# Side-chain replacements in a nanobody against a Caulobacter RelE/ParE family toxin

The starting design is a nanobody (VHH) that sits against a helical face of its target, a RelE/ParE family toxin from a Caulobacter type II toxin-antitoxin system. Every structure and binding effect described here is a computational prediction, not a measurement.

Target sequence: MQRRPRGFFKSSARPDPSTVPPRFVTTAKAEADLRDIFRQVVSDNGLSAASSVLRRLEAALPNLAAFPHLGRATRRGARVHSVKPWIIVYRPISGGVEVLRVLDGRRDLDALIGKKT

Starting nanobody: EVQLQESGGGLVQAGGSLRLSCAASGSSFSDNYMGWYRQAPGKQREVVAVISDGGSAMYVDSVKGRFTISRDNAKNTVYLQMNSLKPEDTAVYYCNVLNRYPYAPGEWGKGTLVTVSS

Structure prediction before any mutation:
Amino acid sequence: MQRRPRGFFKSSARPDPSTVPPRFVTTAKAEADLRDIFRQVVSDNGLSAASSVLRRLEAALPNLAAFPHLGRATRRGARVHSVKPWIIVYRPISGGVEVLRVLDGRRDLDALIGKKT
Amino acid sequence: EVQLQESGGGLVQAGGSLRLSCAASGSSFSDNYMGWYRQAPGKQREVVAVISDGGSAMYVDSVKGRFTISRDNAKNTVYLQMNSLKPEDTAVYYCNVLNRYPYAPGEWGKGTLVTVSS
């Protein structure tokens, strides 16, 4: 797999909508999920491990913003992308993605995202 | 937008102490987790300590018992008290906000240099 960061590095004198890098935004729920993950990993494995987990999750976001359909579709409008053991639940938006949730992939995703039981 | 200014670095002999300060400007300081990070020459920036919005401190093993992170929400300031300094602690030290993702542009400050001589 070759990665070409087309949207990350283009630039010169003045901004122009066609050269604006893809962006990502997080919902309040996704931010709370990230804080919960951080605290749990600190408790289980220490601060350095928790920082590494956040760095890995953060590193995935530019790729999703550049290629919004990279993740697998699971519901109308929602897509998932794995950063094991975590699952980023997101949707494409104009110019990038919106991160909706970050969930533990070892738990039942259907129960967590409101799928019928 | 949060702007961060680190200060308090300097040259100190091994065994000495320094106190770093991080003044934050912008809204909602008291709602954010704050962290101290460091970058030694030729190495990646690494986390050193984090303090929660409620004041709970977390440390990497290499600094436990020697470093103390604290915050003063009235002054929008985070501190790192560094005792029993070792040459291995030599680095540029940065503070940053942990709670907001993705990071806003310009969240990293210029840092403050700590040099520990043997």
């Amino acid at each position: 797999m070759q990665r070409r960061p087309r949207g990350f590095f283009k630039s010169s004198a003045r901004p122009d909508p066609s050269t604006v890098p893809p962006r990502f935004v997080t919902t309040a729920k996704a931010e709370a999920d990230l804080r919960d993950i951080f605290r749990q990993v600190v408790s289980d494995n220490g601060l350095s491990a928790a920082s590494s987990v956040l760095r890995r999750l953060e590193a995935a976001l530019p790729n999703l913003a550049a290629f919004p359909h990279l993740g697998r579709a699971t519901r109308r409008g929602a897509r998932v992308h794995s950063v094991k053991p975590w699952i980023i639940v997101y949707r494409p938006i104009s110019g990038g993605v919106e991160v909706l949730r970050v969930l533990d992939g070892r738990r039942d995703l259907d129960a967590l995202i409101g799928k019928k039981t | 937008e949060v702007q961060l200014q680190e200060s308090g670095g300097g040259l100190v002999q091994a065994g000495g102490s320094l106190r770093l300060s991080c003044a934050a400007s912008g809204s909602s300081f008291s709602d954010n987790y704050m962290g101290w990070y460091r970058q030694a020459p030729g190495k990646q920036r690494e986390v050193v300590a984090v303090i929660s919005d409620g004041g709970s401190a977390m440390y990497v093993d290499s600094v436990k018992g020697r470093f103390t992170i604290s915050r003063d929400n009235a002054k929008n300031t985070v501190y790192l008290q560094m005792n029993s300094l070792k040459p291995e602690d030599t680095a540029v030290y940065y503070c940053n906000v942990l709670n907001r993702y993705p990071y806003a542009p310009g969240e990293w400050g210029k840092g403050t240099l700590v040099t520990v001589s043997s």

Numbering runs sequentially along each chain, without an antibody scheme, and all replacements are in the binder.

The interface centers on two hydrophobic target residues, Phe38 and Leu47. Binder Tyr33 (CDR1), Val50 and Met58 (CDR2), and Leu98 (CDR3) gather around the phenylalanine. Val50 and Met58 also meet the leucine, as do framework residues Val47 and Val60. In CDR3, Tyr103 adds a contact with target Glu58.

## Step 1: Tyr33 to Val

Tyr33 rests against target Phe38 and hydrogen-bonds to target Arg39. Replacing it with valine is predicted to diminish binding sharply, and the nanobody can no longer be placed reliably. Valine is hydrophobic, but probably too short to cover the surface that the ring covers.

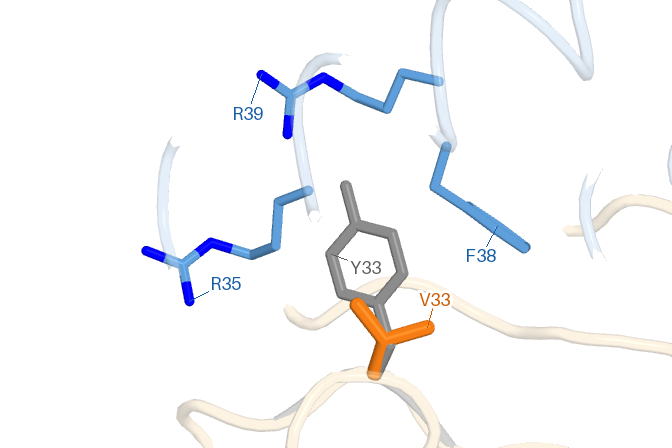
Tyr33 to Val on the earlier pose, with the old side chain gray, the new one orange, and target Arg35, Phe38 and Arg39 blue. Only one of the repeated predictions is pictured each time, with dashes for its possible hydrogen bonds; some don't hold up in repeat predictions, and the text doesn't count them.

## Step 2: Tyr33 to His

Histidine takes the place of the same tyrosine, beside target Phe38 and Arg39. This variant is a far poorer predicted binder than the starting design, with no dependable pose. Apparently a ring alone is not enough: imidazole is smaller and more polar, so it likely packs less well against phenylalanine.

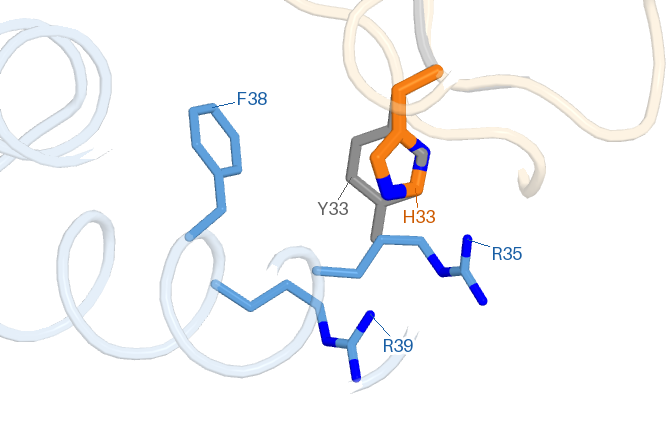
Tyr33 to His on the earlier pose, beside target Arg35, Phe38 and Arg39.

## Step 3: Leu98 to Phe

Leu98, which lies against target Phe38 and Leu54, becomes phenylalanine. Predicted binding is much weaker, and the arrangement of the complex becomes uncertain. Both side chains are hydrophobic, so shape is the likely problem: a broad, rigid ring may not fit where leucine does.

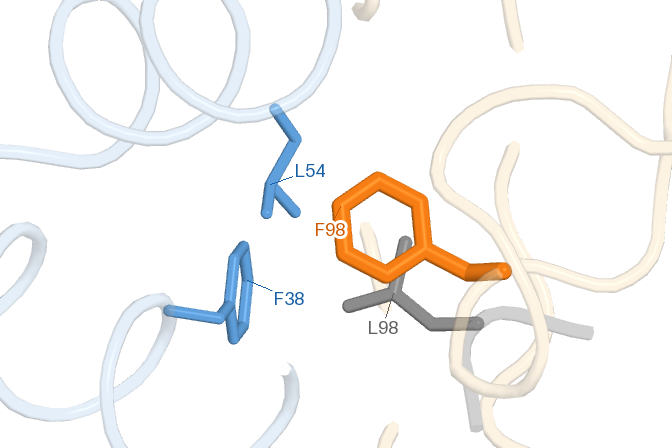
Leu98 to Phe, with target Phe38 and Leu54.

## Step 4: Tyr33 to Gln

Glutamine puts a flexible amide where Tyr33 meets target Phe38 and Arg39. It comes out far behind in the prediction, and no trustworthy pose emerges. Since glutamine can still form hydrogen bonds, this suggests that the tyrosine matters mainly for its aromatic surface.

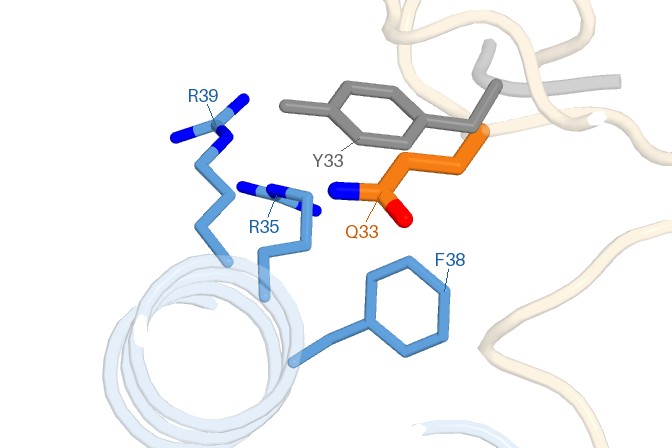
Tyr33 to Gln, with target Arg35, Phe38 and Arg39.

## Step 5: Val50 to Asp

Val50, in contact with target Phe38 and Leu47, becomes aspartate. The result is a poorer predicted binder. The nanobody docks differently, and Asp50 forms a salt bridge with target Arg35 in place of the hydrophobic contacts. The ion pair probably does not repay the lost packing and the cost of stripping water from a charge.

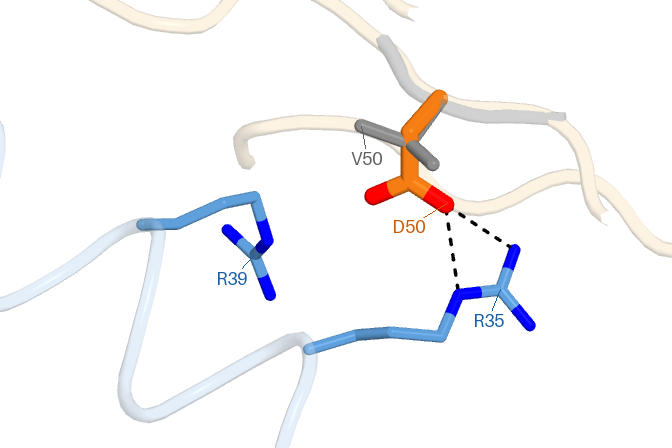
Val50 to Asp in the new pose, near target Arg35 and Arg39.

## Step 6: Tyr103 to His

Histidine replaces Tyr103, which leans on target Glu58. Predicted binding is weaker. The pose shifts, His103 finds no lasting partner, and binder Tyr101 takes over the contact with Glu58. The smaller ring may hold CDR3 less well against this helix.

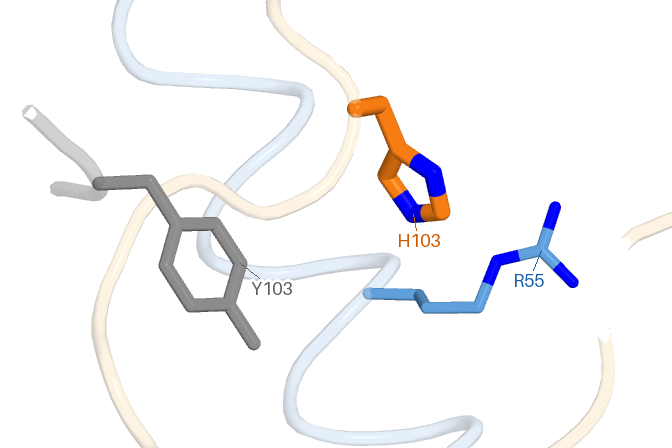
Tyr103 to His in the new pose, near target Arg55.

## Step 7: Tyr33 to Arg, Val50 to Leu and Tyr101 to Trp

Of the three residues replaced, Tyr33 contacts target Phe38 and Arg39, Val50 contacts target Phe38 and Leu47, and Tyr101 only grazes target Glu31. The combination is predicted to diminish binding greatly, and its pose is unreliable. Arg33 is a plausible culprit, since it removes the ring and brings positive charge near target arginines, but the effects cannot be separated.

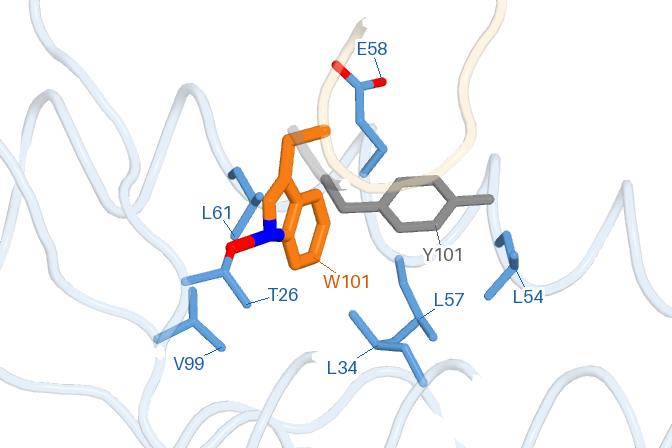
Tyr101 to Trp, with target residues including Leu34, Leu54, Leu57 and Leu61.

## Step 8: Met58 to Leu, Tyr59 to Ala and Leu98 to Ile

Met58 spans target Phe38, Val42 and Leu47, Tyr59 brushes that same Leu47, and Leu98 meets target Phe38 and Leu54. With all three replaced, the variant comes out far behind the starting design in the prediction. It has no convincing placement on the target. Altered branching at 58 and 98 may spoil a close fit, though the lost ring at 59 could also contribute.

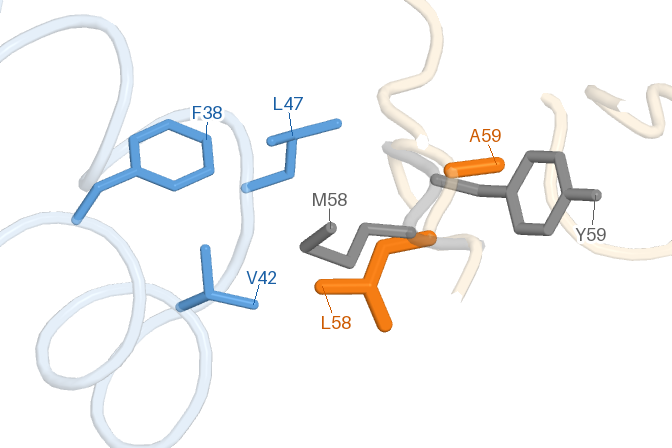
Met58 to Leu and Tyr59 to Ala on the earlier pose, with target Phe38, Val42 and Leu47.

## Step 9: Pro102 to Ser

Pro102 in CDR3, which makes only glancing contact with target Val25 and Thr26, becomes serine. Predicted binding is about the same, so the starting design remains the best design so far. In a shifted pose, Ser102 skims target Phe24 and binder Asp53 forms a salt bridge with target Arg35. The rearrangement appears to bring no net benefit.

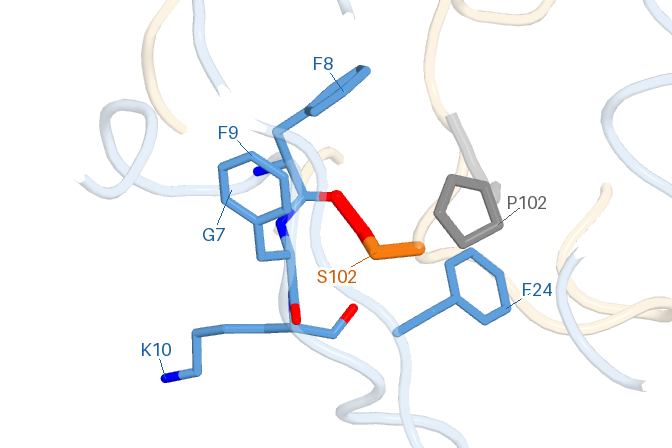
Pro102 to Ser in the new pose, with target residues including Phe8, Phe9 and Phe24.

## Step 10: Pro102 to Leu

The same proline, at the edge of target Val25 and Thr26, becomes leucine. This replacement is predicted to boost binding and is carried forward. The pose shifts and binder Asp53 again pairs with target Arg35, but Leu102 itself has no consistent target contact. Serine gives that salt bridge too, so the contacts do not explain the gain.

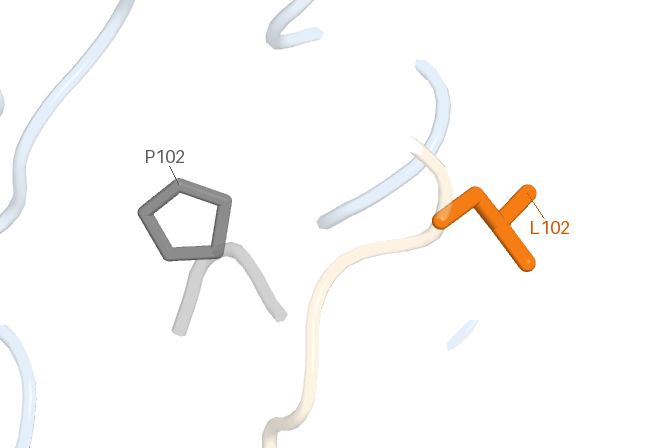
Pro102 to Leu in the new pose, with no target residue close enough to draw.

## Step 11: Tyr59 to Phe, Arg100 to Leu and Gly106 to Thr

In the best design so far, Tyr59 lightly touches target Leu47, Arg100 just reaches target Glu58, and Gly106 has no regular partner. The triple replacement comes out ahead in the prediction, and all three changes are kept.

With a shift in pose, Leu100 settles against target Arg35, Phe38 and Leu54. Its neighbors engage too: binder Asn99 hydrogen-bonds to target Glu58, while binder Tyr101 lies against target Glu31 and makes a backbone hydrogen bond to target Thr26. Phe59 stays marginal, and Thr106 makes no persistent contact. Leucine plausibly suits this hydrophobic patch better than a charged arginine, but the gain can only be assigned to the set.

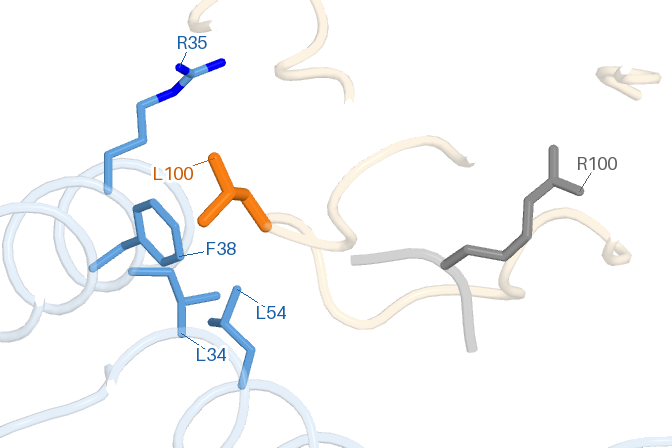
Arg100 to Leu in the new pose, with target Leu34, Arg35, Phe38 and Leu54.

## Step 12: Tyr33 to Trp

Tyr33, still against target Phe38 and hydrogen-bonded to target Arg39, becomes tryptophan. Predicted binding is stronger, making this the best design so far.

Trp33 gives up the hydrogen bond but packs across target Arg35, Phe38 and Arg39. Elsewhere, binder Pro105 gains contact with target Glu58, and binder Leu100 loses its contact with Arg35. The broad indole probably suits both the phenylalanine and the long arginine side chains. A need for a large aromatic surface would also explain the results with valine, histidine and glutamine.

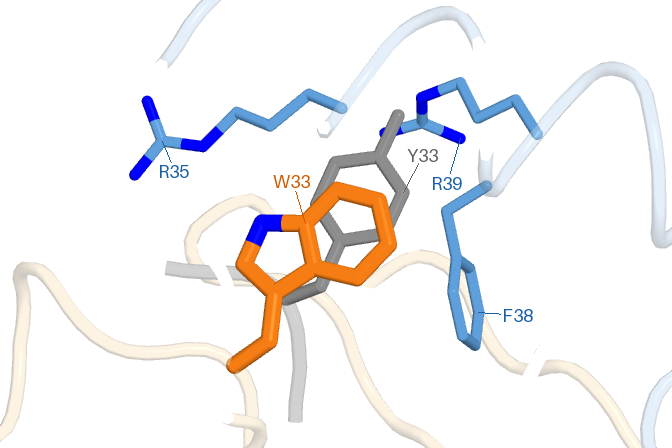
Tyr33 to Trp, with target Arg35, Phe38 and Arg39.

## Step 13: Ser52 to Arg, Phe59 to Val and Thr106 to Leu

Ser52, Phe59 and Thr106 now make light contact with target Arg39, Leu47 and Phe9, respectively. Replacing them together gives a much poorer predicted binder, whose position on the target is unresolved. Arg52 may repel target Arg39, or Val59 may support CDR2 less well, but neither is tested alone.

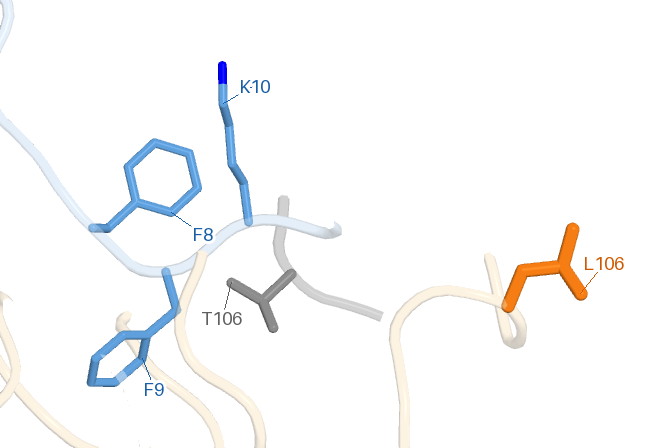
Thr106 to Leu on the earlier pose, near target Phe8, Phe9 and Lys10.

## Step 14: Asn32 to Tyr

Asn32 in CDR1, which rests on Phe8 in the target's N-terminal loop, becomes tyrosine. The variant comes out about level in the prediction and is not kept. Tyr32 holds no stable contact, while binder Leu100 regains its packing against target Arg35. Either these changes offset each other or neither counts for much.

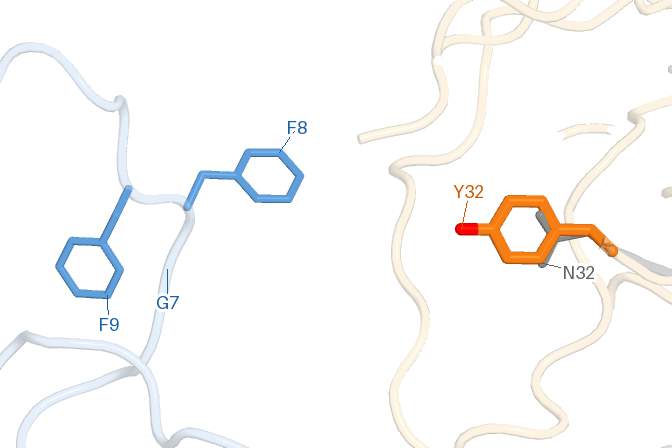
Asn32 to Tyr, with target Gly7, Phe8 and Phe9.

## Step 15: Asn32 to Leu

Leucine, similar in size but nonpolar, replaces Asn32 beside target Phe8. Predicted binding is essentially unchanged, so asparagine stays. The pose shifts, and Leu32 does not settle on the target. Losing the contact with Phe8 again at no evident cost suggests that position 32 contributes little.

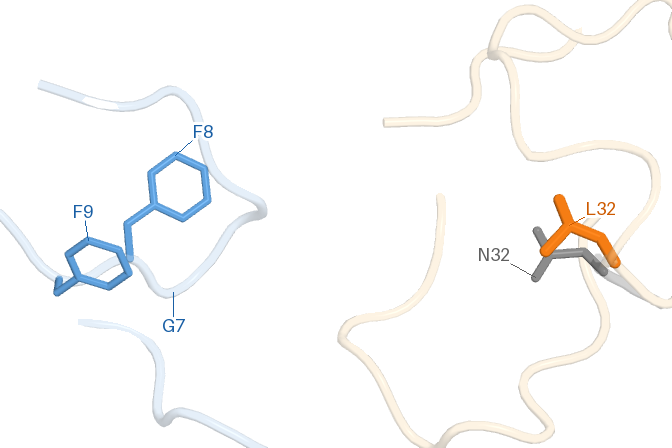
Asn32 to Leu, with target Gly7, Phe8 and Phe9.

## Step 16: Met58 to Glu, Tyr101 to Gly and Leu102 to Pro

Met58 covers target Phe38, Val42 and Leu47. Tyr101 packs against target Arg6 and Glu31, with a hydrogen bond to target Arg35 and a backbone one to target Thr26. Leu102 by now sits among target Leu34, Leu57, Glu58 and Leu61. Replacing all three is predicted to diminish binding severely.

In the shifted pose, binder Glu58 retains only target Val42, while Gly101 and Pro102 scarcely reach target Thr26 and Glu31. Binder Asp53 gains a salt bridge with target Arg35. The loss of packing in both CDR2 and CDR3 probably outweighs it, although each replacement's share is unknown.

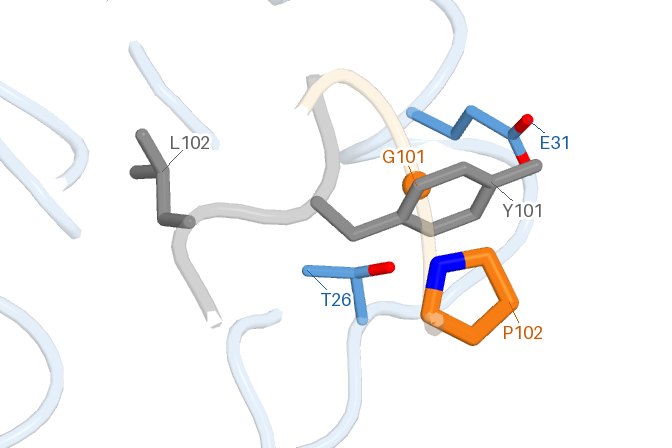
Leu102 to Pro and Tyr101 to Gly in the new pose, with target Thr26 and Glu31.

## Step 17: Ser28 to His, Trp33 to Glu and Tyr101 to Asp

Ser28 has no sustained target contact. Trp33 lies across target Arg35, Phe38 and Arg39, and Tyr101 engages target Arg6, Thr26, Glu31 and Arg35. Predicted binding is far weaker after the three replacements, and no credible pose remains. Acids might seem a good match for the nearby arginines, but they probably cannot stand in for two large rings. No single replacement can be blamed from this step.

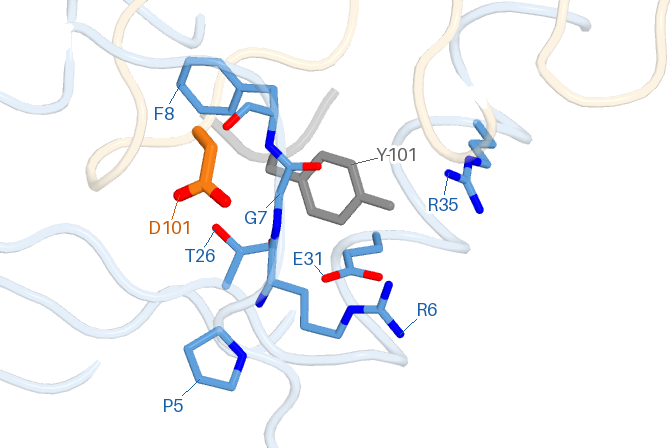
Tyr101 to Asp on the earlier pose, with target residues including Arg6, Thr26, Glu31 and Arg35.

## Step 18: Asn32 to Ser

Asn32, against target Phe8, is shortened to serine. The variant is neither a better nor a poorer predicted binder, and it is not carried forward. Ser32 only brushes Phe8, and binder Asp53 pairs with target Arg35. This again fits a position that tolerates varied side chains.

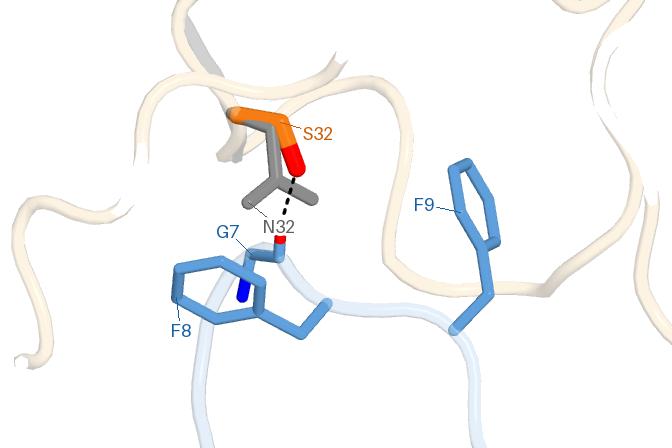
Asn32 to Ser, with target Gly7, Phe8 and Phe9.

## Step 19: Thr106 to Tyr

Tyrosine replaces Thr106, which grazes target Phe9. The two designs come out roughly even in the prediction, so threonine stays. The pose shifts, Tyr106 finds no steady partner, and binder Asn99 stops packing against target Glu58. Position 106 seems too peripheral for a larger ring to help.

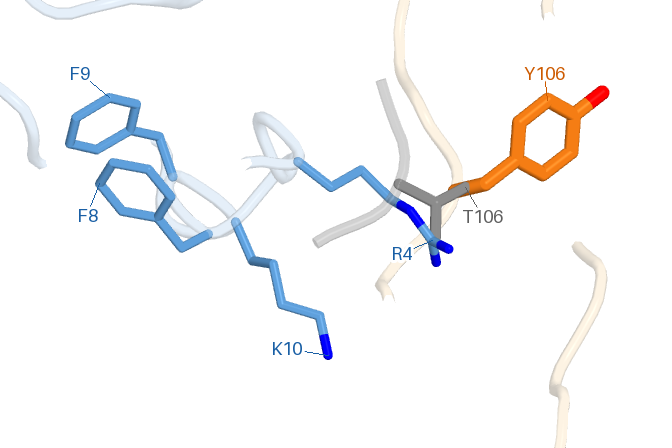
Thr106 to Tyr, with target Arg4, Phe8, Phe9 and Lys10.

## The final design

The overall best is the design from step 12, carrying Tyr33 to Trp, Tyr59 to Phe, Arg100 to Leu, Pro102 to Leu and Gly106 to Thr. It is a far better predicted binder than the starting design, and its interface is modelled with confidence.

Final nanobody: EVQLQESGGGLVQAGGSLRLSCAASGSSFSDNWMGWYRQAPGKQREVVAVISDGGSAMFVDSVKGRFTISRDNAKNTVYLQMNSLKPEDTAVYYCNVLNLYLYAPTEWGKGTLVTVSS

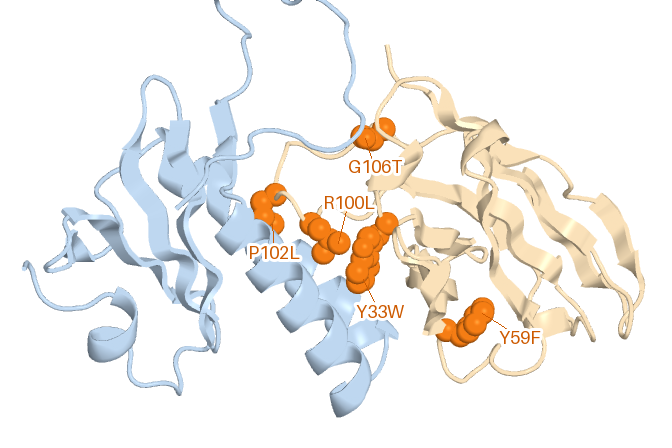
The final complex, with the target pale blue, the binder pale orange, and the side chains that differ from the start as orange spheres.

## What this target wants from a binder

The predictions favor close hydrophobic packing around target Phe38 and Leu47. At binder position 33 that means a large aromatic residue, with tryptophan the best of those tried. Val50, Met58 and Leu98 complete this core, supported by the untested framework residues Val47 and Val60.

They also favor a CDR3 that extends the interface. In the final model, binder Leu100 and Leu102 between them cover target Leu34, Leu54, Leu57 and Leu61. Binder Tyr101 combines ring packing with hydrogen bonds to target Thr26 and Arg35, and Asn99 hydrogen-bonds to target Glu58. Binder Tyr103 now lies against target Pro5, Gly7 and Phe24. Positions 32 and 106 look more permissive, since single replacements there leave predicted binding about the same.

The predictions argue against smaller or nonaromatic residues at binder position 33, phenylalanine at 98, aspartate at 50 and, at least in the starting pose, histidine at 103. They also disfavor the combinations that remove the Tyr101 ring or add charge at 52 or 58. Although the site is bordered by arginines, a salt bridge to target Arg35 is not predicted to make up for lost core packing.